User: An arginine on a loop stands out at this site on basic phospholipase A2 6 from Bungarus fasciatus, with aromatic and aliphatic residues close by. I have a nanobody design directed at that surface.

Target: NLYQFKNMIECAGTRTWLAYVKYGCYCGPGGTGTPLDELDRCCQTHDHCYDNAKKFGNCIPYLKTYVYTCNKPDITCTGAKGSCGRNVCDCDRAAAICFAAAPYNLANFGIDKEKHCQ

Starting nanobody: EVQLVESGGGVVQPGGSLRLSCAASGFTFSEALLYWYRQAAGIERELIASITSPGITDYVDSVKGRFTISRDNSENTMYLQMNSLRAEDTGLYYCTALYTEIPEWRMIWFEYWGQGTLVTVSS

In silico complex, binder last:
């Protein structure tokens, strides 16, 4: 679920999840246009990962509680492979690692999406 | 009620220094993501610096190496140390806080703004 994703972000990296709630075109609600940078591409990939997880069954990524561990900075997903929980956990883990590795460009936080995300 | 009160603005010559303060109340300061914005006359507000709850800082290129953001969670106060000031740094400086109420899984967050403190860099 999103609380687990928030904790993964803070497990893998050093920034609070709040740094990612309105970054670029894809980090946060919605998503359109060309991703602005590597971090924005991490968010686009995560959005697509969730879309794929939703294809099968009643999988609701924001609400699905999965099983994982954090041994900072390492994240381990332990659910059954192919399950909704494991698929969502894998999406969130990949994004948290991607966020931690990507350069953070403060100029892309809180941008005007109507101007920049076409 | 949430309050953010900036202070420390004033008139300074190019190359000078100022230290801005932002005193906060009405929310859990230690969990907030904090920012400084500035606004020159007739221009949109520009985000210039941020500091996370664990203390990670980010800056826009125009202020890197000259400005330092910091926070003192015991005093609920954020600071902006401004060195090597230039005429283009003139403007109204706002502190801003981003925080969430519990439970965080709702993806609900709030953004609060101070009233601003004026910095004038002139020869």
């Amino acid at each position: 679920n999103l609380y687990q994703f928030k904790n993964m972000i803070e497990c893998a990296g050093t920034r609070t999840w709040l740094a990612y709630v309105k970054y670029g075109c894809y980090c946060g609600p919605g998503g359109t246009g060309t991703p602005l940078d590597e971090l924005d591409r991490c968010c686009q990939t995560h959005d697509h990962c969730y879309d794929n997880a939703k294809k099968f069954g009643n999988c609701i990524p924001y609400l699905k509680t999965y099983v994982y561990t954090c041994n900072k900075p390492d994240i381990t997903c332990t659910g059954a492979k192919g399950s909704c929980g494991r698929n969502v956990c894998d999406c969130d883990r990949a994004a948290a690692i991607c966020f931690a590795a990507a350069p953070y460009n403060l100029a892309n936080f809180g941008i005007d999406k109507e101007k920049h995300c076409q | 009620e949430v309050q953010l009160v900036e202070s420390g603005g004033g008139v300074v010559q190019p190359g000078g220094s100022l230290r801005l303060s932002c005193a906060a109340s009405g929310f859990t300061f230690s969990e907030a993501l904090l920012y400084w914005y500035r606004q020159a006359a007739g221009i949109e507000r520009e985000l210039i610096a941020s500091i996370t709850s664990p203390g990670i800082t980010d800056y826009v290129d125009s202020v890197k190496g000259r400005f330092t953001i910091s926070r003192d969670n015991s005093e609920n106060t954020m600071y902006l140390q401004m060195n090597s000031l230039r005429a283009e740094d003139t403007g109204l400086y706002y502190c801003t806080a981003l925080y969430t109420e519990i439970p965080e899984w709702r993806m609900i967050w709030f953004e609060y703004w101070g009233q601003g403190t004026l910095v004038t860099v002139s020869s």

How do the two fit together?

Model: The complexes are modeled and the binding outcomes predicted from them, so nothing here is measured. The arginine is target R15, which forms a salt bridge with D58 in the binder's CDR2. Binder Y35, L47, S50 and V60 cover a hydrophobic patch made by target L106 and F109. CDR3 lies against target L2, W17, L18 and V21, while binder E44 and E111 pair with target K115 and K22, respectively. This is the first baseline, and a mutant replaces it only by ranking higher.

User: What does D58I do?

Model: It causes a large predicted loss. Besides pairing with target R15, binder D58 rests against target Y104 and L106. With isoleucine, the nanobody cannot be placed reliably, so there are no new contacts to interpret. A likely cause is that the arginine loses its polar partner with nothing to compensate. D58 stays.

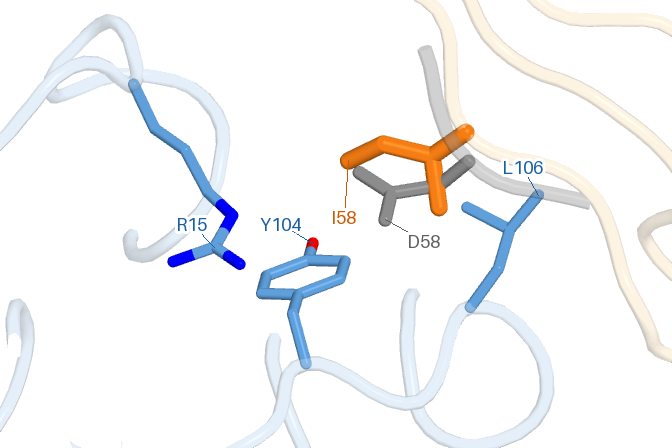
Binder D58I is shown with the old side chain in gray, the new one in orange, and target R15, Y104 and L106 in blue. These views use one predicted model apiece and draw its polar contacts as dashes; a bond that most other predictions lack is treated as absent in the text.

User: And T52D, also in CDR2?

Model: That brings a large predicted gain. Threonine simply touches target T16, whereas aspartate keeps the contact and adds a hydrogen bond to the T16 backbone. A carboxylate is a good acceptor for a backbone NH, and its charge may also suit the neighboring target R15. This mutant becomes the baseline.

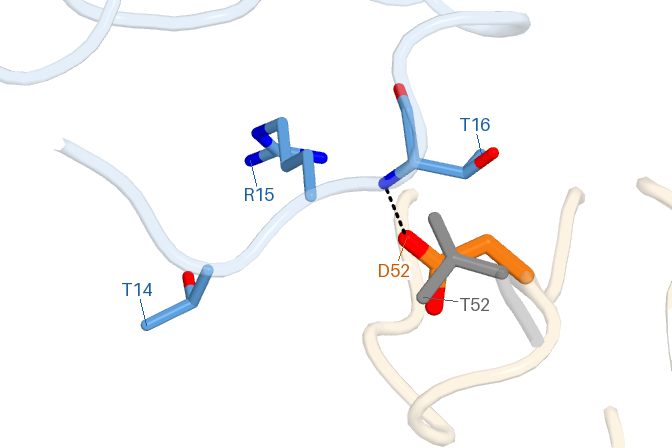
Binder T52D is shown beside target T14, R15 and T16.

User: How does P54N fare?

Model: Predicted binding is essentially unchanged. The CDR2 proline only grazes target T14 and T16, while asparagine hydrogen bonds to the T14 backbone. Elsewhere, binder I102 reaches target Y3 and K6, and binder V60 leaves target L106. The additions bring no net advantage, so the baseline keeps proline.

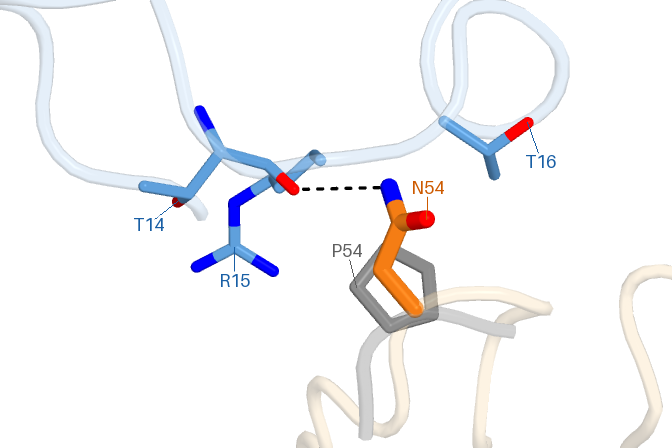
Binder P54N appears next to target T14, R15 and T16.

User: What about D52F?

Model: The result is a predicted loss. Phenylalanine still lies against target T16, but its ring cannot make the backbone hydrogen bond. Threonine lacks that bond too, which suggests that contact alone is not enough at this loop. D52 is retained.

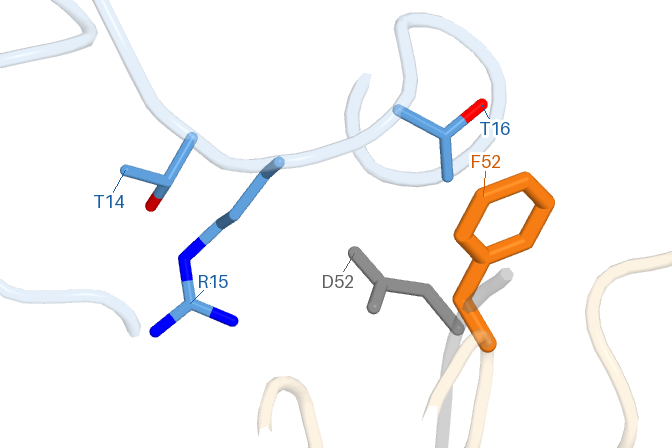
Binder D52F is drawn with target T14, R15 and T16.

User: What happens with P54N+T100A?

Model: Together they give a predicted gain. Binder N54 again bonds to the backbone of target T14, and in CDR3, alanine keeps threonine's contact with target W17. Binder I102 picks up target L2, Y3 and K6, although other contacts lapse, including that of binder L98 with target L18.

Since P54N alone is neutral, T100A appears to help in its presence, perhaps by giving CDR3 room to settle. Whether it would help alone is unknown. Both mutations join T52D in the baseline.

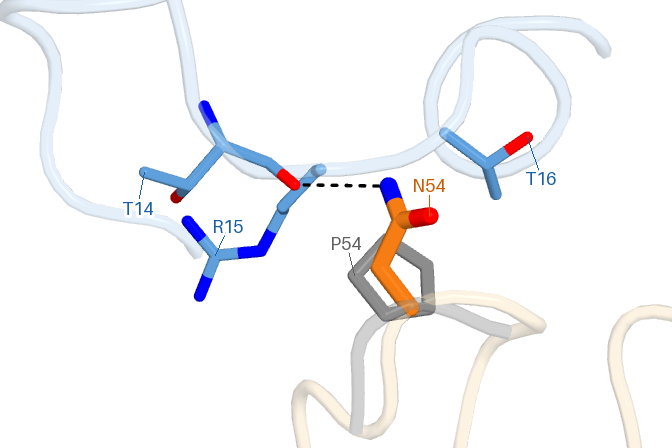
The P54N mutation of this pair is shown with target T14, R15 and T16.

User: How does W105G compare?

Model: It makes no appreciable predicted difference. In the baseline, this CDR3 tryptophan meets target N1, Y3 and L63, whereas glycine only brushes target L2, Y62 and L63. That so large a ring can go suggests its contacts contribute little. The baseline stands.

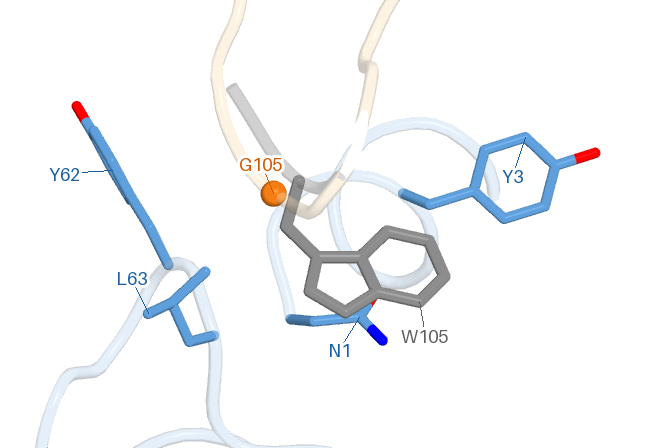
Binder W105G is shown near target N1, Y3, Y62 and L63.

User: And W105R?

Model: The prediction is level with the baseline. Arginine keeps the contacts with target N1 and L63, drops Y3, and hydrogen bonds to target T65 and the L63 backbone. Those bonds may merely replace ones to water. The mutation is not carried forward.

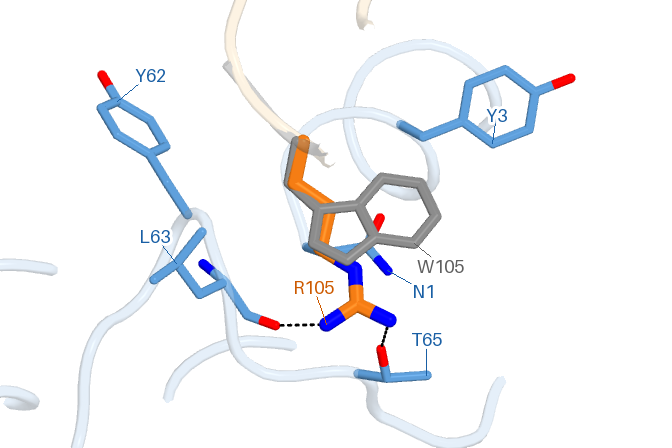
Binder W105R appears with target N1, Y3, Y62, L63 and T65.

User: What does N54L do?

Model: It produces a predicted loss. Leucine trades the hydrogen bond to the target T14 backbone for contact with target T16, and binder W105 loses target N1 and Y3. The missing bond is a plausible cause, although the neutral P54N mutant shows that its value depends on the alternative residue or the rest of the design. N54 stays.

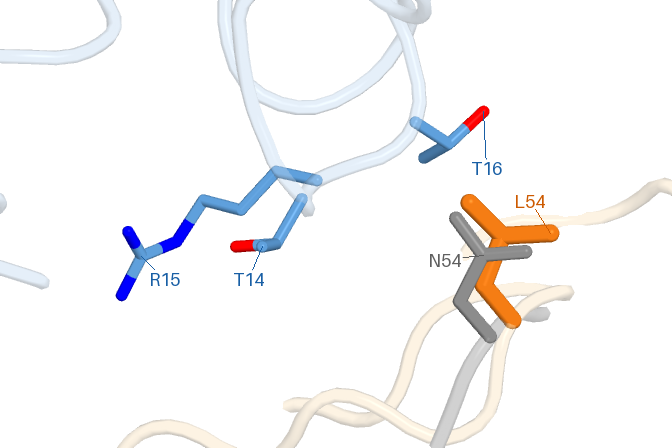
Binder N54L is drawn beside target T14, R15 and T16.

User: What about I102D+W105L?

Model: Neither a gain nor a loss is predicted. Binder I102 sits against target L2, Y3, K6 and W17, and binder W105 against target N1, Y3 and L63, yet neither replacement holds a consistent contact. Binder P103 now meets target K6, and binder L98 regains target L18, but other contacts disappear. The contacts do not readily explain this tolerance. Neither mutation is kept.

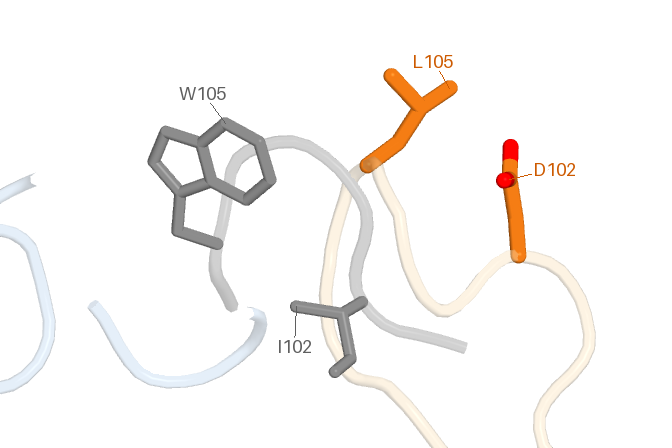
I102D+W105L is shown with the old binder overlaid on the new pose, and no target residue near enough to draw.

User: How does A100Y turn out?

Model: A loss is predicted. Alanine touches only target W17, while tyrosine also reaches target K6 and L18. However, binder I102 loses target L2 and W17, so the ring may be crowding its own loop. A side chain can touch more of the target and still fit less well. The baseline keeps A100.

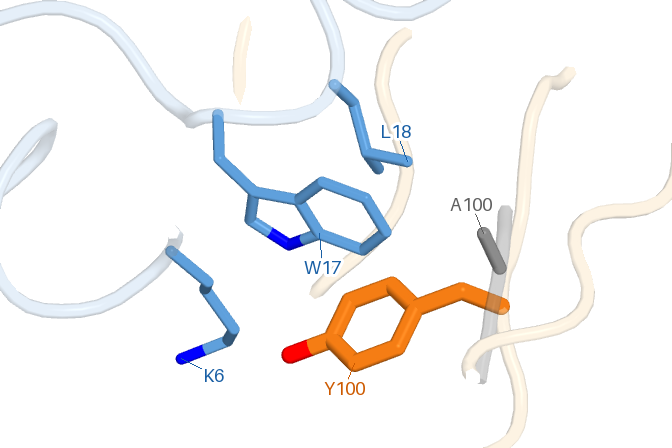
Binder A100Y is shown among target K6, W17 and L18.

User: And R106F?

Model: Predicted binding stays about where it is. Arginine and phenylalanine both merely skim target L2, so this CDR3 position probably lies too far out for either charge or aromatic surface to matter much. Binder R106 remains.

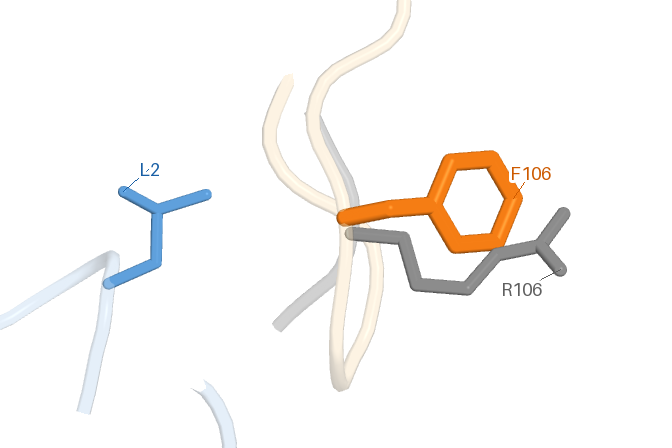
Binder R106F appears beside target L2.

User: What happens with N54Q?

Model: This is a predicted loss. Glutamine has the same amide group as asparagine, but it misses the bond to the target T14 backbone and makes only glancing contact with target T14 and T16. Its extra methylene probably puts the amide out of position, so reach seems to matter along with polarity. N54 is retained.

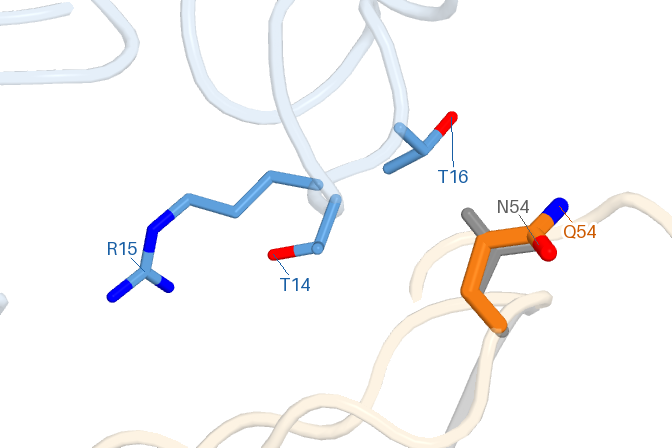
Binder N54Q is shown alongside target T14, R15 and T16.

User: How does W109D fare?

Model: It comes out even in the predictions. This CDR3 tryptophan rests against target P29 in the baseline, whereas aspartate forms a salt bridge with target K22. Meanwhile, binder I102 loses target L2, Y3 and W17. That shift, or the cost of pulling water off the charges, may cancel any benefit. The baseline is unchanged.

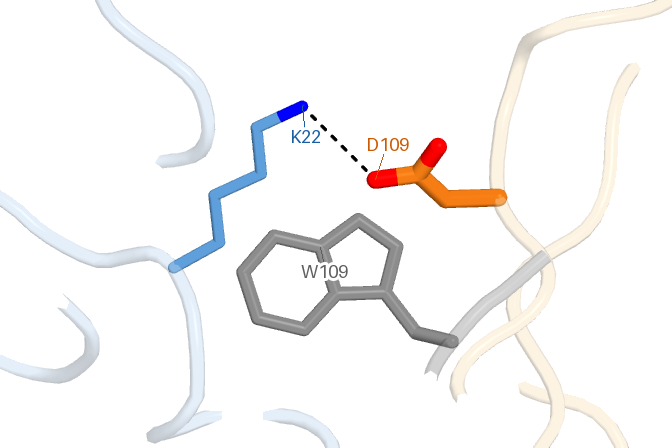
Binder W109D is drawn with target K22, the old binder superimposed on the new pose.

User: What about W105H?

Model: No real change is predicted. The smaller ring keeps target N1 and L63 but no longer reaches target Y3. With glycine, arginine and histidine all matching tryptophan, this position looks permissive. W105 stays in the baseline.

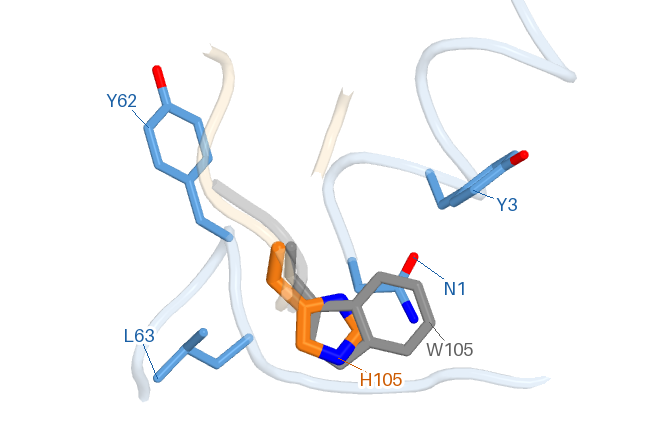
Binder W105H is shown with target N1, Y3, Y62 and L63.

User: And W109L?

Model: There is a slight predicted gain. Leucine exchanges tryptophan's contact with target P29 for contacts with target V21 and K22. A compact aliphatic side chain plausibly fits well against the valine and the hydrocarbon stem of the lysine, though the margin is small. W109L enters the baseline.

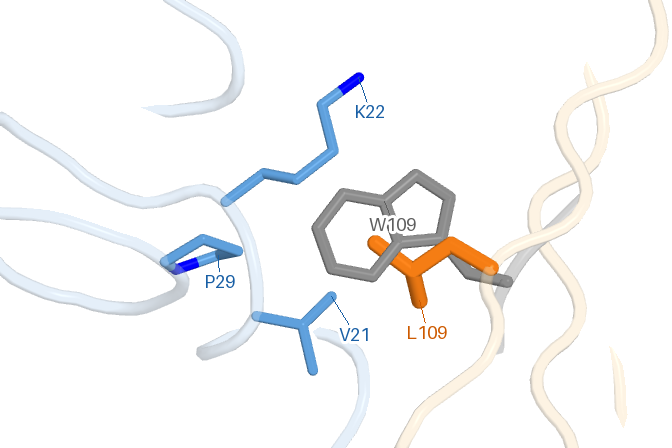
Binder W109L appears with target V21, K22 and P29.

User: What does D52E+D58T do?

Model: The pair leaves predicted binding about the same. Binder E52 keeps the bond to the target T16 backbone, adds one to its side chain, and takes over the salt bridge with target R15. Binder T58 hydrogen bonds to that arginine and still touches target L106, though no longer Y104.

The contrast with D58I suggests that the arginine's acidic partner can come from either position, but threonine's own bond may also help, and neither mutation appears alone. The baseline keeps D52 and D58.

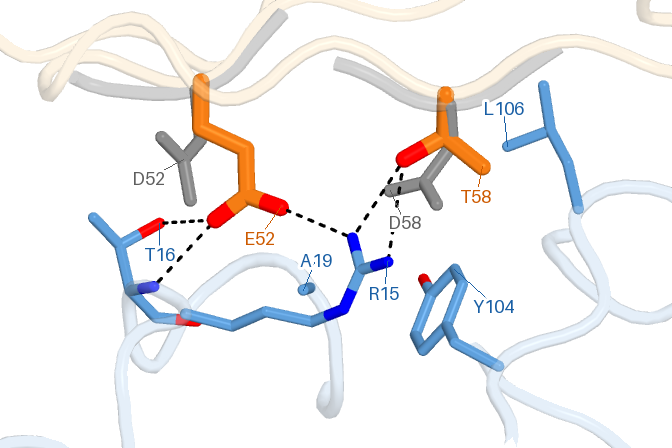
Binder D52E+D58T is shown with target R15, T16, A19, Y104 and L106.

User: Which design ranks highest overall?

Model: It is T52D+P54N+T100A+W109L, a large predicted gain over the start, with a confidently modeled interface.

Its sequence is: EVQLVESGGGVVQPGGSLRLSCAASGFTFSEALLYWYRQAAGIERELIASIDSNGITDYVDSVKGRFTISRDNSENTMYLQMNSLRAEDTGLYYCTALYAEIPEWRMILFEYWGQGTLVTVSS

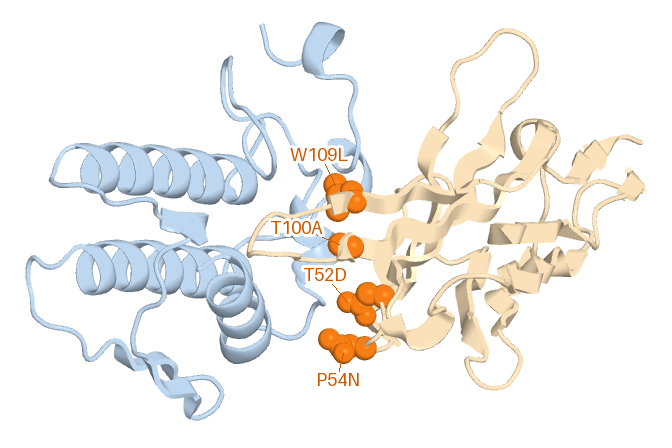
The whole complex is shown with the target in pale blue, the binder in pale orange, and side chains that differ from the start as orange spheres.

User: What does this target want from a binder?

Model: Above all, the predictions favor well-placed polar groups along the target loop from T14 to T16. That means an acid at binder position 52 for the T16 backbone, asparagine at binder 54 for the T14 backbone, and an acidic partner for R15, supplied by binder D58 or by E52 alongside T58.

Nearby, they favor modest nonpolar side chains: alanine at binder 100 against target W17, in company with N54, and, slightly, leucine at binder 109 against target V21 and K22. The top design also keeps the hydrophobic cover over target L106 and F109 and the salt bridges to target K22 and K115, though no mutant directly tests the binder residues involved. Binder positions 105 and 106 tolerate quite different side chains, and 102 accepts aspartate in a double mutant.

The predictions argue against hydrophobic replacements at binder 52, 54 and 58, a longer amide at 54, and a bulky ring at 100.